# A minibinder against a Planctomycetota XRE family transcriptional regulator

The surface covered by the binder comprised a loop and an adjoining helix of an XRE family transcriptional regulator from Planctomycetota. It presented acidic, basic and hydrophobic side chains to a helical minibinder of 89 residues.

Target sequence, possibly a single domain of the protein: MSKPKRIANKFLPWIDARKKHRLTHMQVQMARELGLNPRRIGGYAGNEKDPDRLSPGEFIEALYFKQFRKAQPDVVQTIEQLAEMHEEKRAERISAKLAQAAPASPDASVDEELVDEELPPLGQTPSQTGSQS

Starting binder sequence: SFEFPLRLLEAFGDGLKRVREKLAREFEEALNDPSASLEEKIRAGRRILLYIQILSDDKEFFRNLRKKAKTPEDFDRLEREADEWKARQ

In silico complex, binder last:
Amino acid sequence: MSKPKRIANKFLPWIDARKKHRLTHMQVQMARELGLNPRRIGGYAGNEKDPDRLSPGEFIEALYFKQFRKAQPDVVQTIEQLAEMHEEKRAERISAKLAQAAPASPDASVDEELVDEELPPLGQTPSQTGSQS
Amino acid sequence: SFEFPLRLLEAFGDGLKRVREKLAREFEEALNDPSASLEEKIRAGRRILLYIQILSDDKEFFRNLRKKAKTPEDFDRLEREADEWKARQ
């Protein structure tokens, strides 16, 4: 019955993975920091027919501890929070672009809807060289 | 003995208390449950070995231990292999 807000396509696989595998928000944050592909979450823990396999959440927590040597992320942001921040930034850029155009003549508007700086999937570069979250 | 995965798990005891304690509890509960089948008990032990495999730098060793763990007699032999592995570390 409710109409959800628009959510950028890059967040949808994470929302789907969280629901499908019953992941906590912390586990989703861990998986993102590990650089896991949200579409492959079910496969990382092993064959579904393997009776020994850990749940996807258990697997993610074990792998996170192995890689980062800590039990919890420093910050946990939900996918919905990230999606909302992304839409706010987009709206701010559009509003700023319109304000520049409104006075008299538009300057070159190079910062437009194509730019998405804050949310490349964390899995594309597993090394942390700087803090941007 | 059948309980060697619990003892080995203690050697890897850092940080992730929730998952570690959950797996240890499940194994202890299976061992103490007279209605649990032998297969259920063996499976709970293998799940601990899988967790250790994830944490370990020697993934192939623990992968092979887990694959071999099919009977109580296997657990006795595998305990010896695990002790020898620990002595090499």

All structures and outcomes were computational predictions, not laboratory measurements. Each round modified, and was compared with, the parent sequence, meaning the best design up to that point. Residues belong to the binder unless assigned to the target.

## Helix 3 and the binder loops

In round 1, Arg47Asp/Ile54Tyr was predicted to make binding much weaker. Both positions lay in helix 3, where Arg47 had formed a salt bridge with target Glu58 and Ile54 had rested against target Leu54, Phe59 and Ala62. The variant could not be placed reliably. Charge reversal near an acid and a bulky ring were both plausible causes.

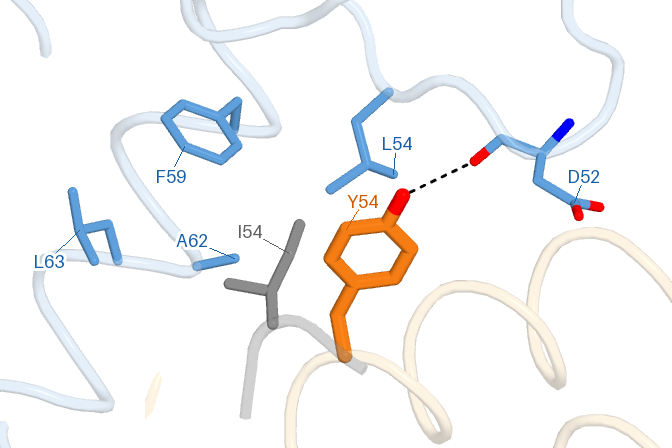
Ile54Tyr near target Leu54, Phe59 and Ala62, with the old side chain gray, the new one orange and target residues blue. Only one of the repeated predictions is pictured each time, with dashes for its possible hydrogen bonds; the text counts only contacts that most of the models share.

Round 2 applied Arg43Lys/Leu55Asn, yielding a much looser predicted binder. Arg43 had lain against target Pro51, while Leu55 had grazed target Ala62, Phe65 and Lys66. No dependable complex emerged to distinguish the two helix 3 replacements.

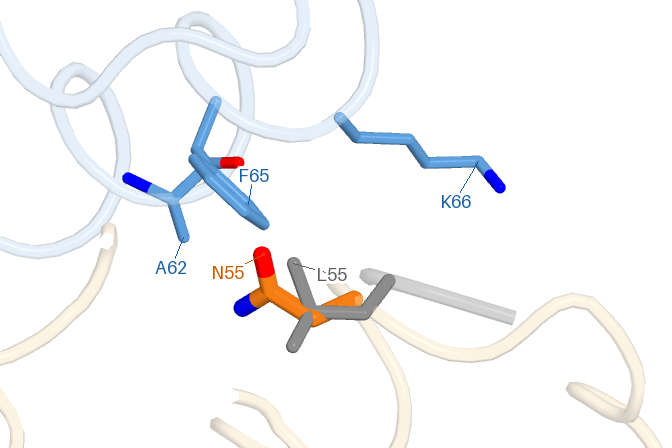
Leu55Asn beside target Ala62, Phe65 and Lys66.

In the Gly15Met/Ser56Asp variant of round 3, the modelled interaction was greatly weakened. Gly15 had brushed target Phe65 and Ala71, and the Ser56 backbone had hydrogen-bonded to target Lys66. Either loop might have changed shape, although the variant's placement was uncertain.

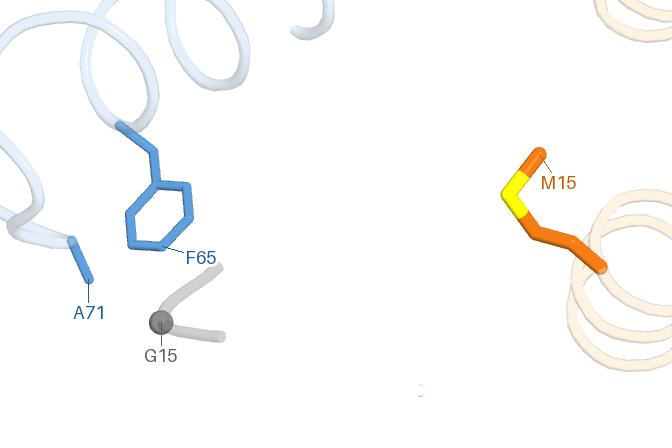
Gly15Met near target Phe65 and Ala71, with the variant superposed on the earlier design's pose.

The round 4 binder, bearing Ala24Lys/Leu55Val, was predicted to stick far better and became the parent sequence. Position 24, in helix 2, made no persistent target contact before or after. Val55 settled against target Ala62, which leucine had only skimmed, suggesting that the shorter branched side chain fitted better, though its effect was not isolated. Arg43 also gained a hydrogen bond to the target Pro51 backbone.

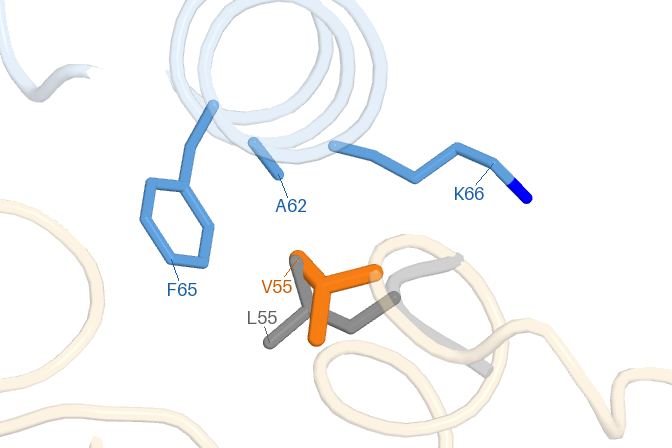
Leu55Val beside target Ala62, Phe65 and Lys66.

## The acidic residues and their surroundings

In round 5, Phe12Ala/Arg66Lys was computed to make binding much weaker. Phe12 in helix 1 had scarcely reached target Phe65, whereas Arg66 in helix 4 had paired with target Asp52. Lysine retained the charge, but no reliable bound arrangement was found, leaving the cause unresolved.

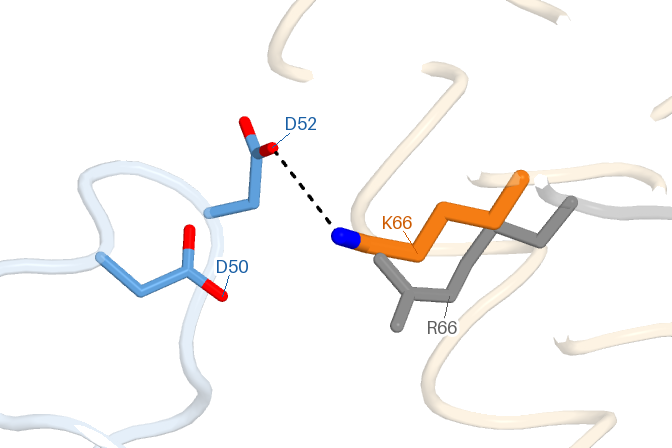
Arg66Lys near target Asp50 and Asp52.

Val19Leu/Lys22Gln, applied to helix 2 in round 6, yielded a much looser predicted binder. Leu19 kept valine's contact with target Glu58 but lost that with target Glu61. At position 22, a salt bridge to target Glu58 became a hydrogen bond, probably a poorer match for the carboxylate.

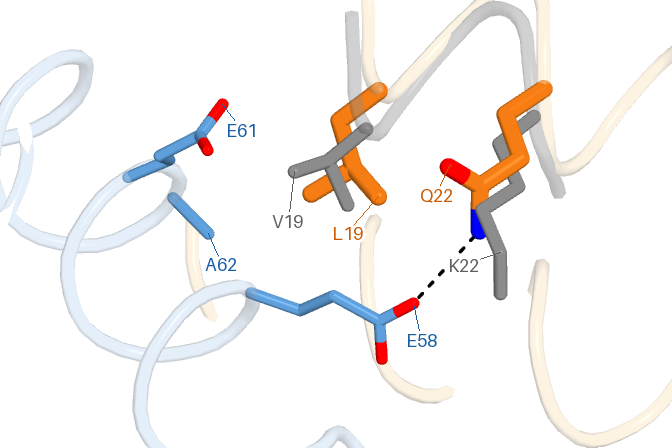
Val19Leu/Lys22Gln opposite target Glu58, Glu61 and Ala62.

In round 7's Val19Leu/Arg46Tyr variant, the computed interaction was greatly weakened. The replacements enlarged the side chain against target Glu58 and Glu61 and removed a positive partner of target Asp52. The binder's position was too uncertain to define new contacts.

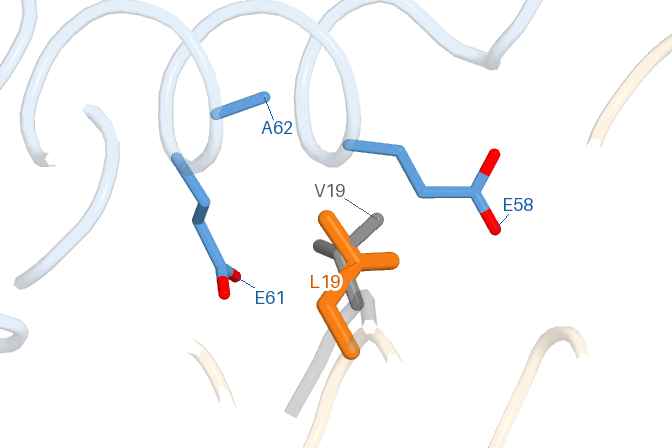
Val19Leu opposite target Glu58, Glu61 and Ala62.

The binder bearing Arg43Gln/Val55Gln in round 8 was expected to stick far worse than the parent sequence. Arg43 had bonded to the target Pro51 backbone, and Val55 had covered target Ala62. No credible docking resulted. As with asparagine earlier, a polar amide may have suited position 55 poorly.

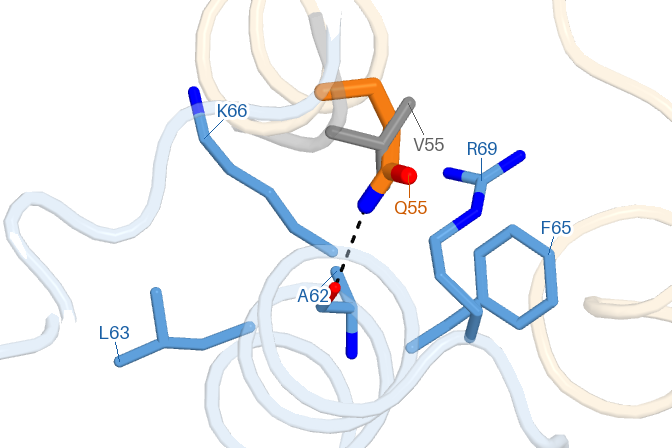
Val55Gln near target Ala62, Phe65 and Lys66.

## The helix face from target Glu58 to Phe65

In round 9, Leu16Pro alone was predicted to make binding stronger, and it was carried forward. Leucine had only grazed target Ala71, whereas proline nestled against target Glu61, Ala62 and Phe65. Its compact ring may have both fitted this face and restrained the binder loop, where Asp14 gained contact with target Phe65.

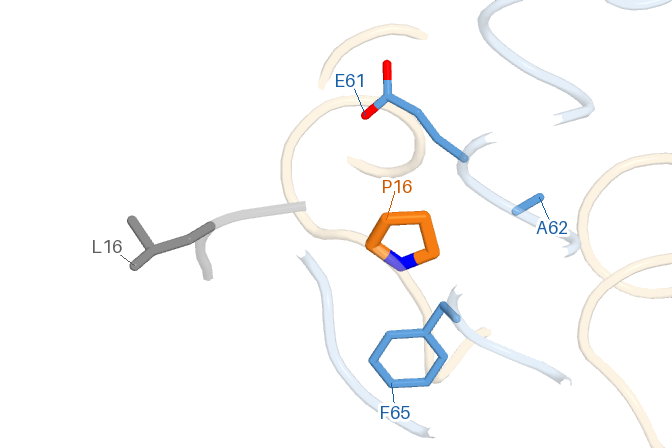
Leu16Pro against target Glu61, Ala62 and Phe65, with the old binder superposed on the new pose.

Round 10 applied Leu23Arg, yielding a much looser modelled binder. Arginine retained contact with target Leu54 and added a salt bridge to target Glu58. However, Arg43 and Arg47 lost their hydrogen bonds to the target loop backbone, suggesting that the extra charge disturbed an existing network.

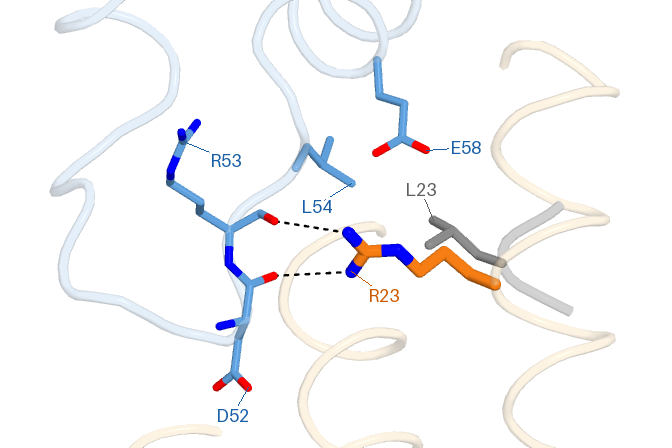
Leu23Arg near target Asp52, Arg53, Leu54 and Glu58.

In the Pro16Gln/Arg47Lys variant of round 11, the predicted interaction was greatly weakened. Gln16 gave up proline's packing on the target helix. Lys47 still touched target Asp52 but lacked arginine's backbone hydrogen bonds and its salt bridge to target Glu58, so charge alone seemed unable to preserve these contacts.

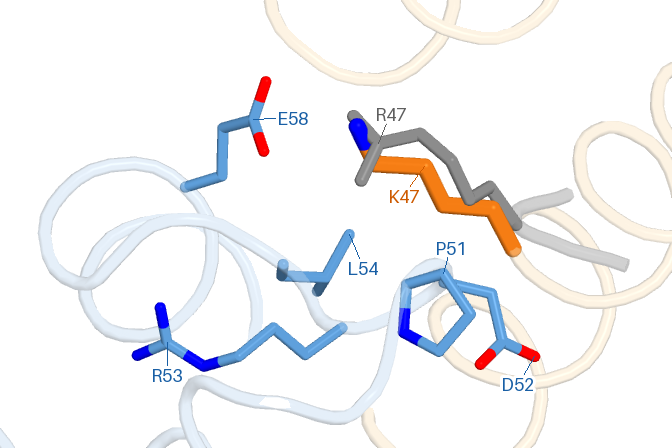
Arg47Lys near target Asp52, Arg53 and Glu58.

The round 12 binder, bearing Asp14Tyr, was predicted to stick about as well as the parent sequence, which was retained. Both side chains lay against target Phe65, and the aromatic ring brought no evident advantage.

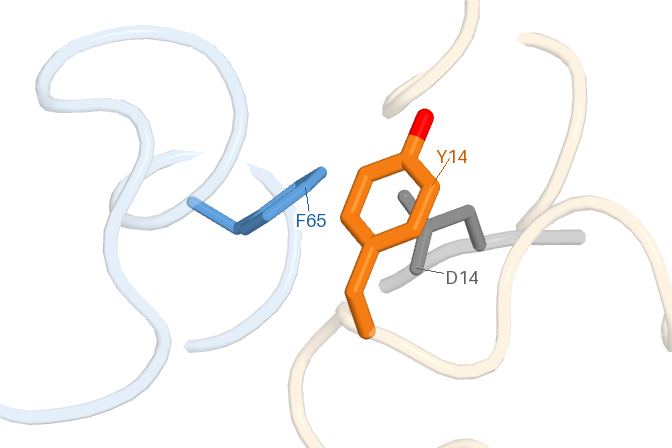
Asp14Tyr beside target Phe65, with the old binder superposed on the new pose.

## Contacts around target Asp52

In round 13, Val19Lys/Arg46His was computed to make binding much weaker. The complex was poorly defined. Despite its complementary charge, lysine may have lacked valine's fit against target Glu58 and Glu61, while mostly neutral histidine was unlikely to maintain the salt bridge to target Asp52.

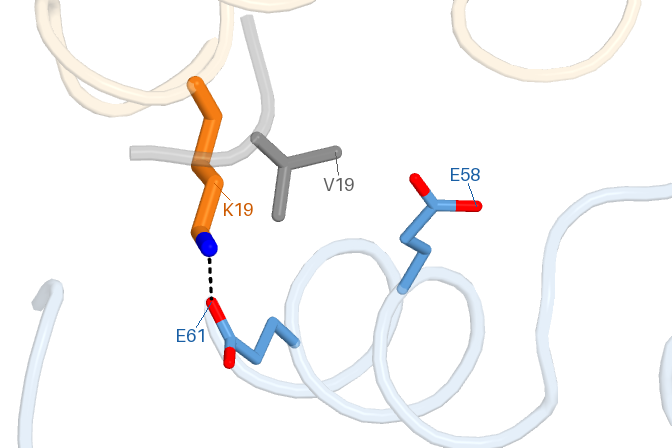
Val19Lys opposite target Glu58 and Glu61.

Arg46Tyr/Leu50Phe, applied in round 14, yielded a looser predicted binder. Phe50 touched target Arg53 and Leu54, as leucine had. Tyr46 remained against target Asp52 but could not form the salt bridge, and Arg43 and Arg47 lost hydrogen bonding to the backbone of target Pro51 and Asp52, respectively.

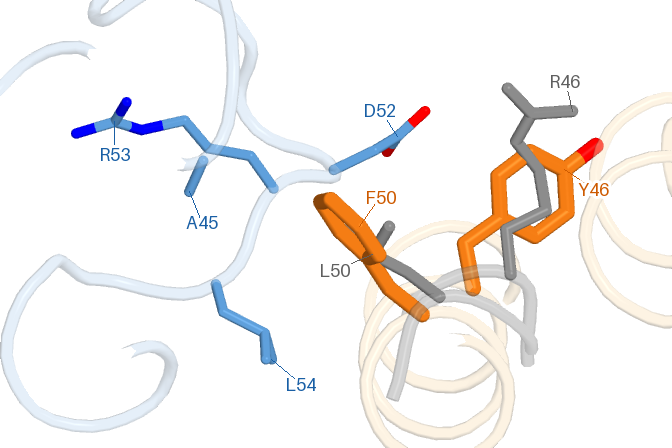
Arg46Tyr/Leu50Phe near target Asp52, Arg53 and Leu54.

In round 15's single Arg46Tyr variant, the modelled interaction was weakened. The same salt bridge and backbone bonds disappeared. Tyrosine therefore sufficed to cause these losses, suggesting that the Arg46 ion pair helped align helix 3 with the target loop.

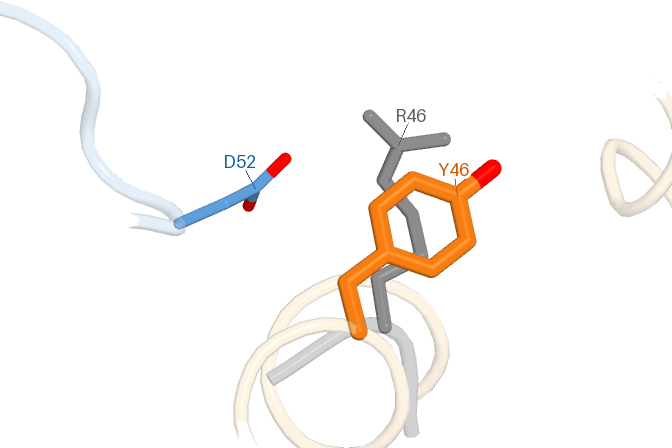
Arg46Tyr beside target Asp52.

The binder bearing Arg43Ala/Leu50Ala in round 16 was predicted to stick better and became the parent sequence. Ala43 kept contact with target Pro51 and added target Asp52, while Ala50 kept target Leu54 but left target Arg53. Arg47 shifted its hydrogen bonding to the target Pro51 backbone and now lay against target Arg53, and Tyr51 reached target Leu54. Together, the smaller side chains may have let their neighbours settle closer.

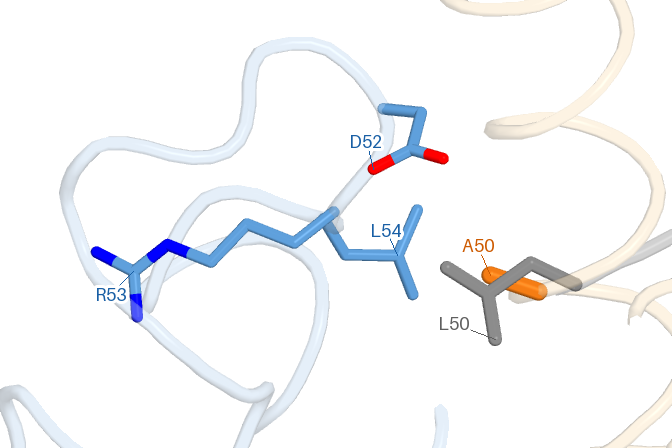
Leu50Ala near target Asp52, Arg53 and Leu54.

## The patch around target Ala62 and its flanks

In round 17, Pro16Val/Val55Tyr was predicted to make binding much weaker. Of proline's partners, Val16 retained only target Phe65. Tyr55 spread across target Ala62, Phe65 and Lys66, but Ala50 lost target Leu54 and Ile54 lost target Leu63. The larger ring may have displaced helix 3.

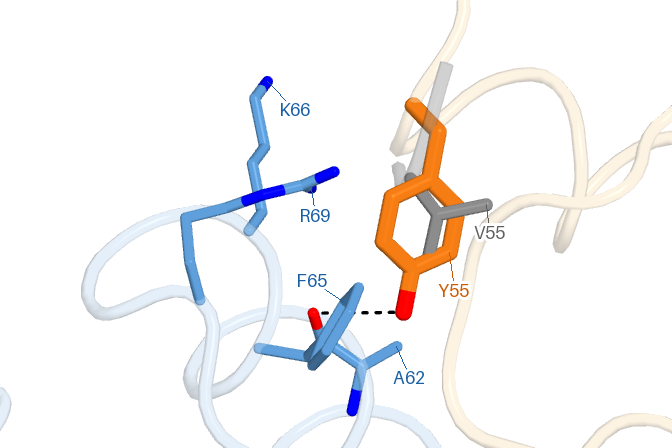
Val55Tyr beside target Ala62, Phe65 and Lys66.

Round 18 applied Gly15Leu/Arg66Lys, yielding a much looser computed binder. Leu15 leaned on target Phe65, while Pro16 withdrew from target Glu61 and Ala62. Lys66 kept the salt bridge to target Asp52 but lost arginine's hydrogen bond to that residue's backbone. Either disturbance could have contributed.

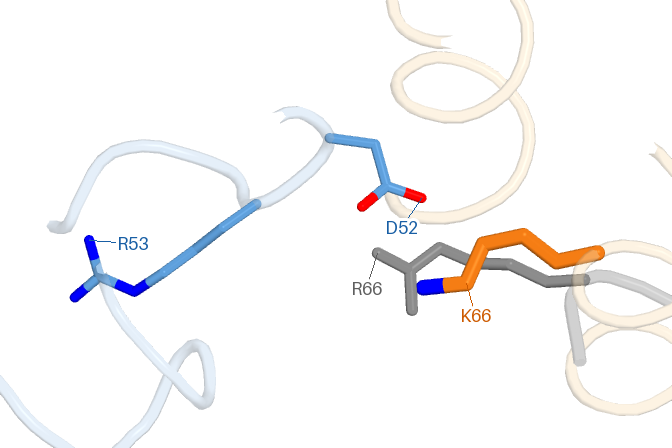
Arg66Lys near target Asp52 and Arg53.

In the Lys22His/Ile54Met variant of round 19, the predicted interaction was greatly weakened. Met54 retained isoleucine's contacts with target Phe59, Ala62 and Leu63. His22 met target Glu58 with a hydrogen bond instead of a salt bridge. As with glutamine earlier, lost charge was a plausible cause, although it was not isolated.

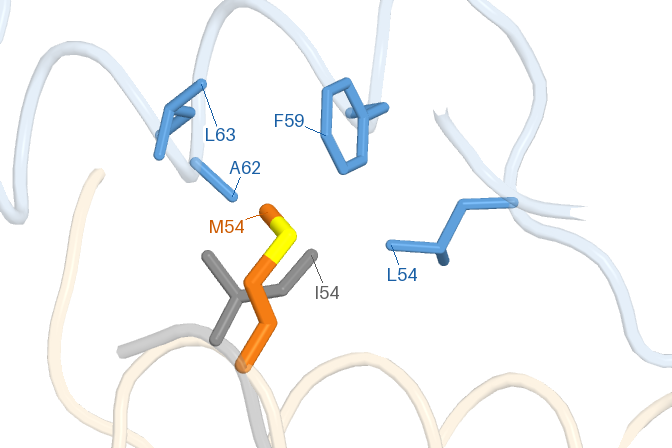
Ile54Met near target Phe59, Ala62 and Leu63.

## The whole interface

The best design came from round 16 and carried Leu16Pro/Ala24Lys/Arg43Ala/Leu50Ala/Leu55Val. Its interface was modelled with confidence, and its predicted binding was far stronger than that of the starting design.

Final binder sequence: SFEFPLRLLEAFGDGPKRVREKLKREFEEALNDPSASLEEKIAAGRRILAYIQIVSDDKEFFRNLRKKAKTPEDFDRLEREADEWKARQ

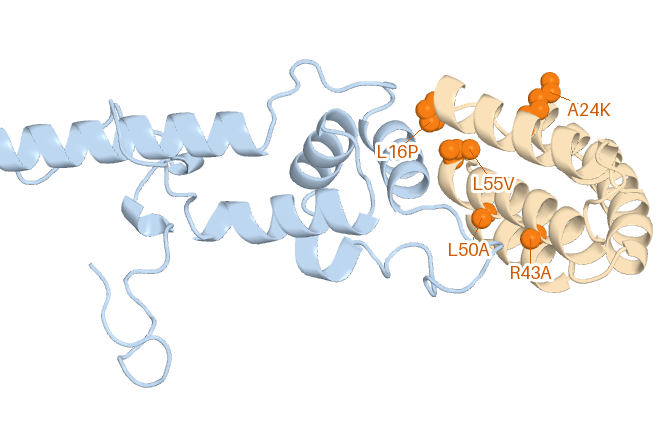
The final complex, with the target pale blue, the binder pale orange and side chains differing from the start as orange spheres.

Against the target helix, the predictions favored compact nonpolar side chains: Pro16, Ile54 and Val55 around target Ala62, and Val19 against target Glu58 and Glu61. Those two acids were paired with Lys22 and Arg18, respectively. At the target loop, the preferred arrangement combined Arg46 and Arg66 on target Asp52 with backbone hydrogen bonding from Arg47, small residues at positions 43 and 50, and Leu23 and Tyr51 against target Leu54.

Single replacements argued against arginine at position 23 and tyrosine at 46. With less certainty, because they came in pairs, the predictions also disfavored enlarging Gly15 or Val19, replacing Pro16, neutralizing Lys22, exchanging Arg47 or Arg66 for lysine, and placing polar or bulky residues at position 55.